User: The target is a plasmid stabilization protein from Haliea, possibly just one domain of it, and the binder is an antibody Fv. How does the starting design sit?

Target: MLFGRQKPNQGCLPIEAAENPPFPSLTSLRHPEVEIKLLKLAQLEFEEAVTYYESEQIGLGGRFRSEVLRSISRIQQFPIAYQQFSPGTRRCLIAKFPYGIIYHYSPEQDEIVIVAIAHLHRRPDYWVSRES

Starting design: VH: QVQLQQSDAELVKPGASVKISCKASGYSFTGLFMHWVKQKPEQGLEWIGYIFAKKGATKYNEKFKGKATLTADKSSSTAYMQLNSLTSEDSAVYFCKMYFFEYWGQGTTLTVSS VL: DIVMTQSQKFMSTSLGNRVSVTCKASQNIDYMVAWFQQKPGQSPKTLIYSAFIRHSGVPDRFTGSGSGTDFTLTINNVQSEDLAEYFCQQDNKLPQTFGGGTKLEIK

Predicted starting complex, target first:
């Protein structure tokens, strides 16, 4: 890894970059709703992080919550746009916070499963047992 | 499991004060916002205010400033709402609610009867 | 104050059907909405928070969707125990405000 010239993913890619021209022929007029599920442990990680940031500064937990929710909405709209992280998962980095959303997309079931909401300094495979 | 246990129903005279309690269990009390909500039949739900237990910081709906006072006791994991100068308009069910995650207490019915 | 509008006060459906309860905010509230179920004489029970996160213990047949100003609670495969009133609530800006409610009847 090269110091000073490498940076992690900057969060979820802006949807605007993937939708530069207007697409009236796209199904965006009827937003198909891919179902979002959070694994119990991923939901607990989310709730713990919100609580942590709010305890550090009033309002900071709310900002973290907003960035996570915005990222999940972008995943729902573009489930394959984000970097593959392991053979069964993808990772969307959360803007302004050192967290990533680890998720699985099942096109057969039209479903996204949030596997982890993980601090970037944790081991990148600590959630593997959750996927079963 | 998160639980919010509120104090029992109250029957009081106009002009009195009452203090309603809300005891939290199954979650860290100091890291939560305890909100209070008033429900009257036909009038729906009204937000009263919150207390952030760690710092005792409060916010009030302007409509309830002077009517309600929110406090917390960290050692017992209990939030309190005192309602002053009671009138028949204060007769309602009062709920505590944990924010951000929206767990509700069972409600405390207050009846102000002359 | 942000006004939360549930335009349908009453809805009627049959067992097994899909029903959608709608809620509109008077301004952009991002994803800052929760959905509650309340049965007569009981406290509210949270179904959905943050627009789409299912609360602990809530059946999969309850789903939430929407962002910005338009929000929907969808109940799939309606069961007899779903007879209740449903409220939305915003938490984007103080004071927190509630919709007027939608009473669901099951034929």
């Amino acid at each position: 890894m090269l110091f000073g010239r490498q940076k992690p993913n900057q969060g979820c890619l802006p949807i605007e970059a993937a939708e530069n021209p207007p697409f009236p022929s796209l199904t965006s007029l009827r937003h198909p709703e891919v179902e979002i599920k959070l694994l119990k442990l991923a939901q607990l990680e989310f709730e713990e992080a919100v609580t942590y940031y709010e305890s550090e500064q009033i309002g900071l937990g709310g900002r973290f919550r907003s960035e996570v929710l915005r990222s999940i909405s972008r995943i729902q709209q573009f489930p394959i746009a984000y970097q593959q992280f392991s053979p069964g998962t993808r990772r969307c980095l959360i803007a302004k916070f050192p967290y990533g959303i680890i998720y699985h997309y099942s096109p057969e079931q039209d479903e996204i499963v949030i596997v982890a909401i993980a601090h970037l300094h944790r081991r990148p495979d600590y959630w593997v047992s959750r996927e079963s | 499991q998160v639980q919010l246990q509120q104090s029992d129903a109250e029957l009081v005279k106009p002009g009195a004060s009452v203090k309603i309690s809300c005891k939290a269990s199954g979650y860290s009390f100091t890291g939560l916002f305890m909100h209070w909500v008033k429900q009257k039949p036909e009038q729906g739900l009204e937000w009263i205010g919150y207390i952030f237990a760690k710092k005792g910081a409060t916010k009030y709906n302007e409509k309830f400033k002077g009517k309600a006072t929110l406090t917390a006791d960290k050692s017992s994991s209990t939030a309190y709402m005192q309602l002053n100068s009671l009138t028949s308009e204060d007769s309602a069910v009062y709920f505590c609610k944990m924010y951000f995650f929206e767990y509700w207490g069972q409600g405390t019915t207050l009846t102000v009867s002359s | 104050d942000i006004v939360m509008t549930q335009s349908q006060k009453f809805m009627s459906t049959s067992l097994g059907n899909r029903v959608s309860v709608t809620c509109k905010a008077s301004q952009n509230i991002d994803y800052m909405v929760a959905w509650f179920q309340q049965k007569p004489g009981q406290s509210p029970k949270t179904l959905i928070y943050s627009a789409f996160i299912r609360h602990s213990g809530v059946p999969d047949r309850f789903t939430g969707s929407g962002s910005g100003t338009d929000f929907t609670l969808t109940i799939n495969n309606v069961q007899s125990e779903d007879l209740a009133e449903y409220f939305c609530q915003q938490d984007n800006k103080l004071p927190q405000t509630f919709g007027g409610g939608t009473k669901l009847e099951i034929k």

Advisor: It lies across two target helices. On the heavy chain (HC), Phe100 and Phe101 cover target Val50, with Phe100 also reaching Glu54, Gly62 and Arg65. On the light chain (LC), Asp91 forms a salt bridge with target Arg65, while Tyr31 and Phe52 meet Leu69. Numbering is sequential along each chain. All structures and outcomes here are computed, and none comes from an assay.

User: If the binder carries HC Leu32Phe, does predicted binding get stronger?

Advisor: No, it weakens sharply. Leu32, in CDR-H1, has no stable target contact, and with phenylalanine the complex cannot be modelled reliably. The contacts don't explain this, though the ring may fit poorly in this version of the loop.

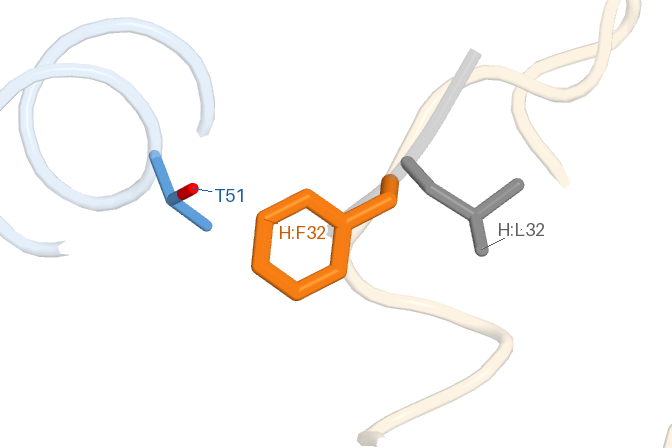
HC Leu32Phe near target Thr51, overlaid on the parent's pose, with the old side chain gray, the new one orange and the target blue. Only one of the repeated predictions is pictured each time, with dashes for its possible hydrogen bonds; the description keeps to bonds found in a majority of the models.

User: Say we engineer in HC Phe52Leu, LC Ser50Lys and LC Ile53Ala. Gain, loss, or no real change?

Advisor: A large predicted loss, with no dependable binding geometry. In the parent, HC Phe52 of CDR-H2 leans on target Ile58. In CDR-L2, Ser50 hydrogen-bonds to target Arg65, and Ile53 rests against Gln43 and Phe46. Lysine could repel the arginine, and the smaller side chains could leave gaps, but these effects can't be separated.

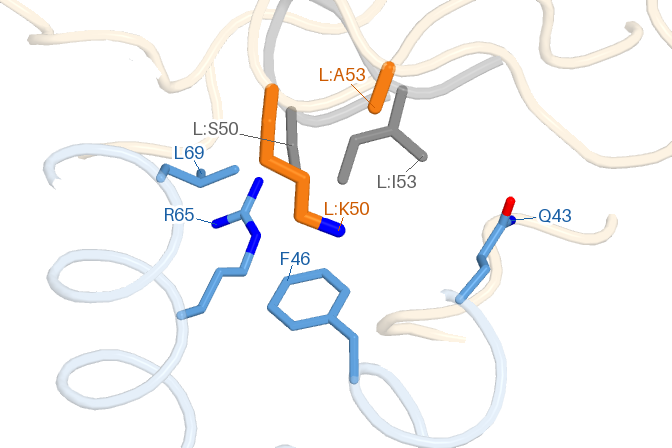
LC Ser50Lys and Ile53Ala overlaid on the parent's pose, with target Gln43, Phe46, Arg65 and Leu69.

User: Before I put LC Phe52Asn on the order sheet, does it hurt?

Advisor: Yes, predicted binding suffers badly. This CDR-L2 ring sits against target Ile36, Leu69 and Ile72, a hydrophobic patch spanning a strand and a helix. With asparagine, the placement becomes uncertain. A small polar amide probably cannot cover that greasy surface.

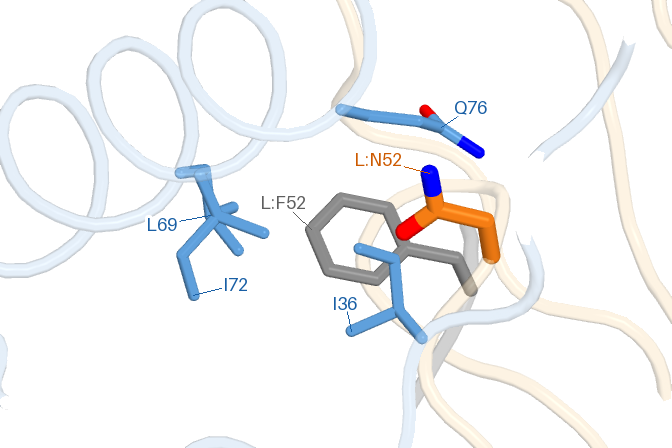
LC Phe52Asn overlaid on the parent's pose, with target Ile36, Leu69, Ile72 and Gln76.

User: Where does LC Tyr31Leu land relative to the parent?

Advisor: Far below it in the predictions. Tyr31, in CDR-L1, lies on target Leu69 and Ser73 and hydrogen-bonds to the serine. Leucine yields no trustworthy complex. It cannot make that bond, and its short, branched shape may not reach the same surface.

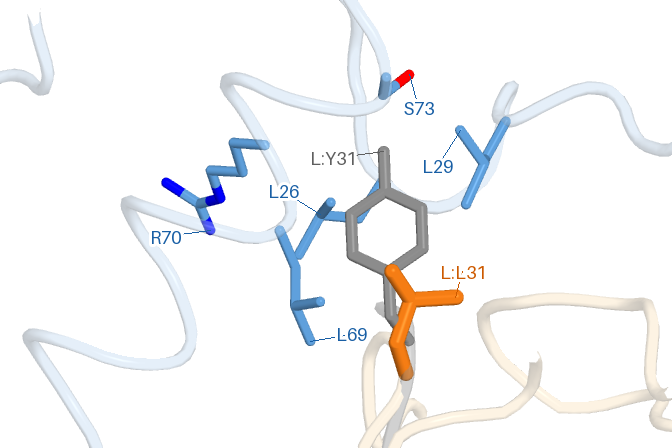
LC Tyr31Leu with target Leu26, Leu29, Leu69, Arg70 and Ser73.

User: Give me a call on HC Phe100Tyr: keep, cut, or indifferent?

Advisor: Keep; predicted binding improves, and this becomes the parent. The CDR-H3 ring retains its contacts with target Val50, Glu54, Gly62 and Arg65, and the residue now hydrogen-bonds to Glu54 and the Gly62 backbone. The added hydroxyl likely helps by finding polar partners without disturbing the ring's fit.

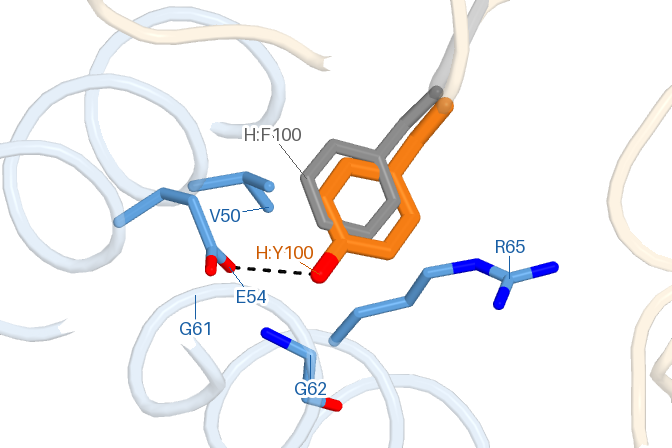
HC Phe100Tyr with target Val50, Glu54, Gly61, Gly62 and Arg65.

User: With HC Ser28Thr, HC Gly31Ile and LC Tyr31Met, would binding get stronger?

Advisor: Yes, it is predicted to, and all three carry forward. In CDR-H1, Ile31 settles against target Thr51 and Ser55, which glycine only grazes, while Thr28 loses serine's faint touch on Thr51. LC Met31 gives up the hydrogen bond to target Ser73 but covers Leu69, Ile72 and Ser73. HC Lys54 loses its bond to the target Ser55 backbone, and LC Phe52 its contact with Leu69.

Flexible methionine may fit where leucine does not, so the tyrosine's bond seems dispensable here. No single change can claim the gain.

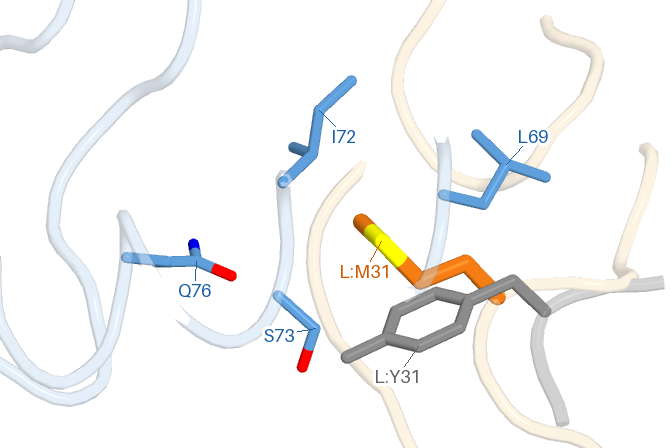
LC Tyr31Met with target Leu69, Ile72, Ser73 and Gln76.

User: Suppose we add HC Phe33Ser, HC Tyr100Pro and LC Arg54Trp. Gain, loss, or no real change?

Advisor: A large modelled loss. HC Phe33, in CDR-H1, touches target Glu54 and Ile58, and Tyr100 bridges both helices; neither replacement holds a contact. HC Tyr99 also loses a hydrogen bond it makes to target Arg65 in the parent. LC position 54, in CDR-L2, keeps its backbone bond to target Gln43. Removing the two rings is the likeliest cause.

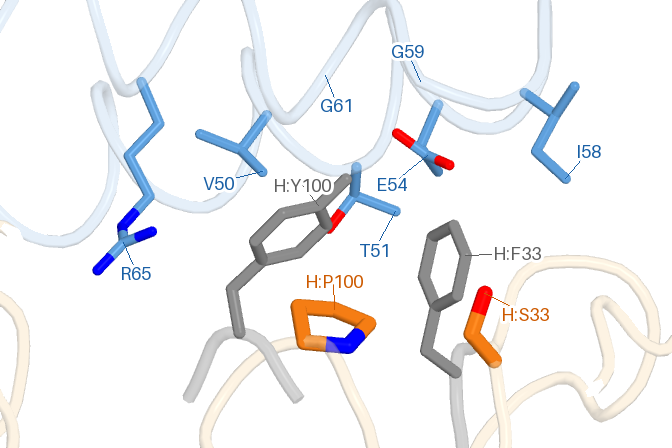
HC Tyr100Pro and Phe33Ser with target Val50, Thr51, Glu54, Ile58, Gly59, Gly61 and Arg65.

User: If I order HC Leu32Phe with LC Ala51Thr and LC Arg54Leu, does binding suffer?

Advisor: No, it is predicted to improve, making this the parent. HC Phe32 now rests on target Thr51, while HC Tyr27 and Ile31 let go of that residue and Phe33 leaves Glu54. In CDR-L2, position 51 stays off the target and position 54 keeps its backbone bond. The lost HC Lys54 and LC Phe52 contacts return.

Leu32Phe alone fares badly in the starting design, so its effect seems to depend on its surroundings. Which change helps here is unresolved.

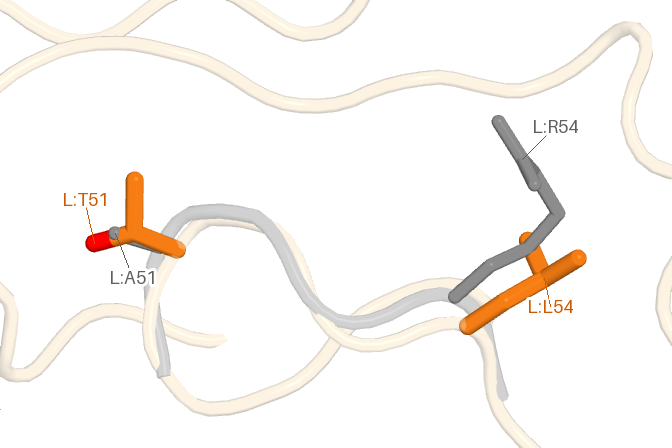
LC Arg54Leu and Ala51Thr, with no target residue near enough to draw.

User: Where do HC Lys55Asn, HC Tyr99Gln and LC Met32Ser together land?

Advisor: Below the parent in predicted binding. LC Met32, in CDR-L1, lies against target Ser66 and Leu69, whereas serine only brushes Arg65. HC Gln99, in CDR-H3, drops the tyrosine's hydrogen bond to that arginine, and LC Ser50 loses its own. HC Asn55, in CDR-H2, adds just a glancing contact with target Ile58. A looser hold on this helix may explain the decline.

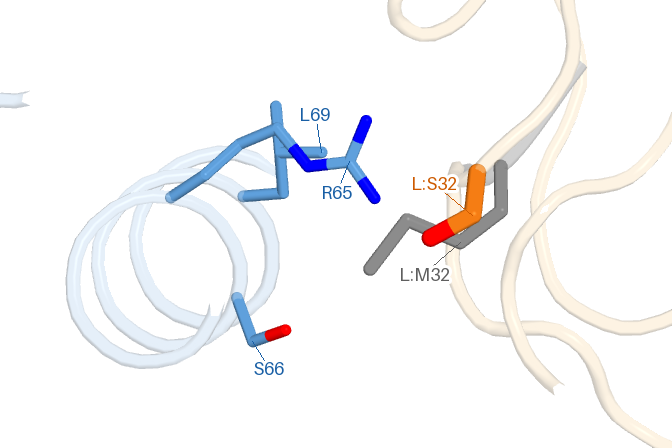
LC Met32Ser with target Arg65, Ser66 and Leu69.

User: And LC Met32Ser alone: keep, cut, or indifferent?

Advisor: Cut; predicted binding worsens. The contacts with target Ser66 and Leu69 again give way to a light touch on Arg65. This change suffices to do harm, probably because serine is too short and polar to fill methionine's space.

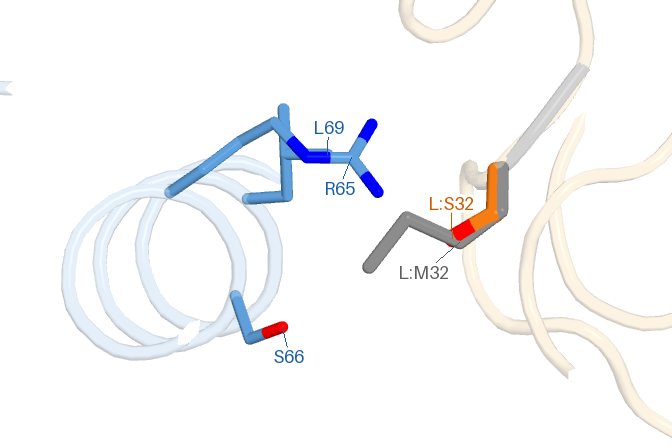
LC Met32Ser as a single change, with target Arg65, Ser66 and Leu69.

User: If the binder carries HC Phe33Asn, HC Tyr99Gln and LC Leu54Arg, does it bind more strongly?

Advisor: No, predicted binding stays about the same, so the parent stands. HC Asn33 keeps only a trace of the contact with target Ile58, Gln99 lacks the bond to Arg65, and LC Arg54 preserves the backbone bond to Gln43. Other contacts reshuffle: HC Ile31 and Phe32 pick up target Glu54 as HC Phe52 leaves it, and LC Met32 reaches Arg65. That may compensate, and it suggests HC Phe33 and Tyr99 are replaceable.

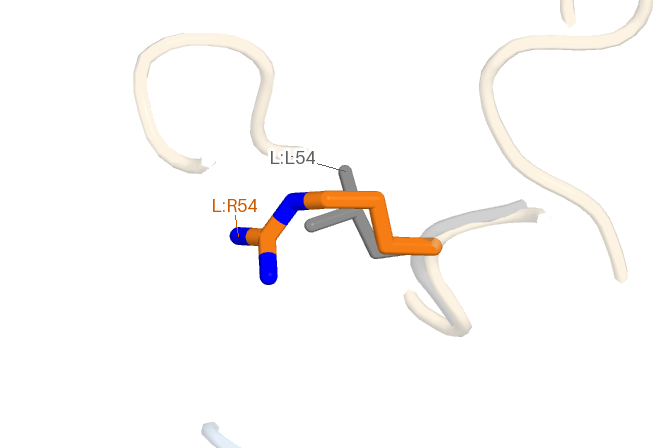
LC Leu54Arg, with no target residue within drawing range.

User: Say we introduce HC Phe101His, LC Met32Ser and LC Phe52Tyr. Gain, loss, or no real change?

Advisor: A large predicted loss, and no convincing docked arrangement. In the parent, HC Phe101 of CDR-H3 covers target Glu47 and Val50, and LC Phe52 meets Ile36, Leu38, Leu69 and Ile72. Both replacements add polarity against hydrophobic surface, which may compound the known cost of Met32Ser, though neither is isolated.

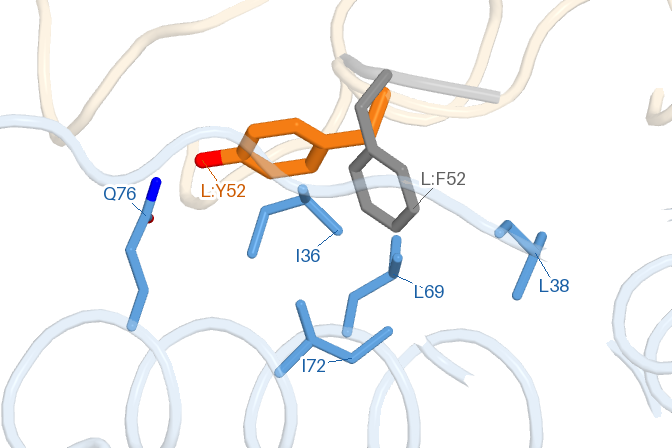
LC Phe52Tyr overlaid on the parent's pose, with target Ile36, Leu38, Leu69, Ile72 and Gln76.

User: Before I order HC Phe32Trp, HC Lys55Arg and LC Asp91Gly, do they hurt?

Advisor: Yes, predicted binding falls steeply. HC Trp32 still meets target Thr51, and HC Arg55 skims Ile58, where lysine has no lasting contact. LC Gly91, in CDR-L3, abolishes the salt bridge to target Arg65. Stripping the arginine of its countercharge is the most plausible cause, though tryptophan's bulk could contribute.

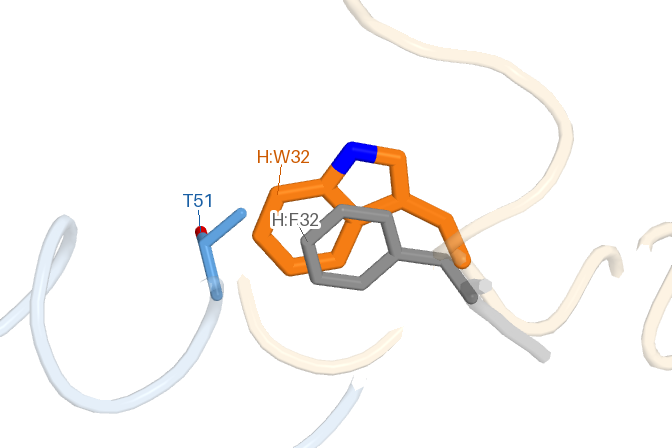
HC Phe32Trp with target Thr51.

User: Where does a design with HC Ile31Asn, HC Lys54Arg and LC Ser50Ile land?

Advisor: Far below the parent in the predictions, with its position on the target unresolved. In the parent, HC Ile31 touches target Ser55, and HC Lys54 of CDR-H2 bonds to that residue's backbone. LC Ser50 bonds to target Arg65 and lies against Leu69. Isoleucine lacks the hydroxyl and may crowd that spot, as lysine might, but both come with other changes.

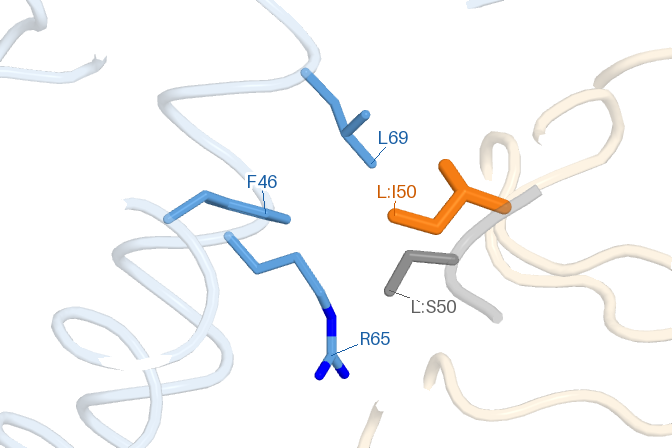
LC Ser50Ile with target Phe46, Arg65 and Leu69.

User: Which design is best overall, and what does this target want?

Advisor: The best carries HC Ser28Thr, Gly31Ile, Leu32Phe and Phe100Tyr, with LC Tyr31Met, Ala51Thr and Arg54Leu. Its predicted binding is far better than the starting design's, and its interface is modelled with confidence.

Final design: VH: QVQLQQSDAELVKPGASVKISCKASGYTFTIFFMHWVKQKPEQGLEWIGYIFAKKGATKYNEKFKGKATLTADKSSSTAYMQLNSLTSEDSAVYFCKMYYFEYWGQGTTLTVSS VL: DIVMTQSQKFMSTSLGNRVSVTCKASQNIDMMVAWFQQKPGQSPKTLIYSTFILHSGVPDRFTGSGSGTDFTLTINNVQSEDLAEYFCQQDNKLPQTFGGGTKLEIK

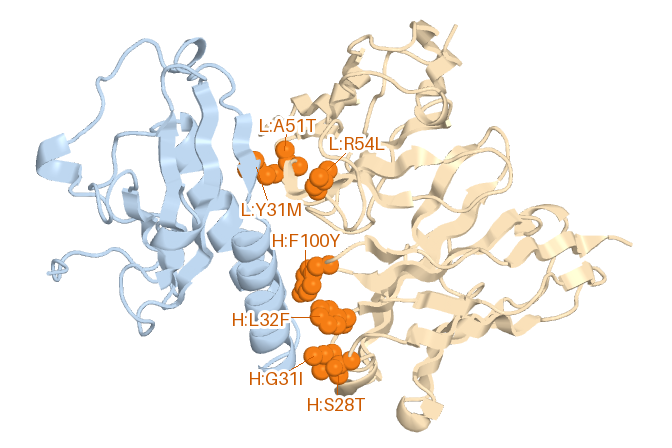
The whole final complex, with the target pale blue, the binder pale orange and side chains that differ from the start as orange spheres.

The predictions favor tyrosine at HC 100, bridging the helices and hydrogen-bonding to target Glu54 and Gly62. They also favor nonpolar cover around target Leu69, from LC Phe52 and Met32, with methionine also fitting at LC 31.

On evidence from combined changes, they favor acidic LC Asp91 and small, polar LC Ser50 beside target Arg65, HC Phe101 over Val50, and HC Ile31 with Phe32 against Ser55 and Thr51. HC 33 and 99 look more tolerant, as does LC 54, which binds through its backbone.

They argue against small polar residues at LC 32 or 52, leucine at LC 31, and HC Phe32 without the accompanying changes. Removing the HC 100 ring or the LC 91 charge also looks costly.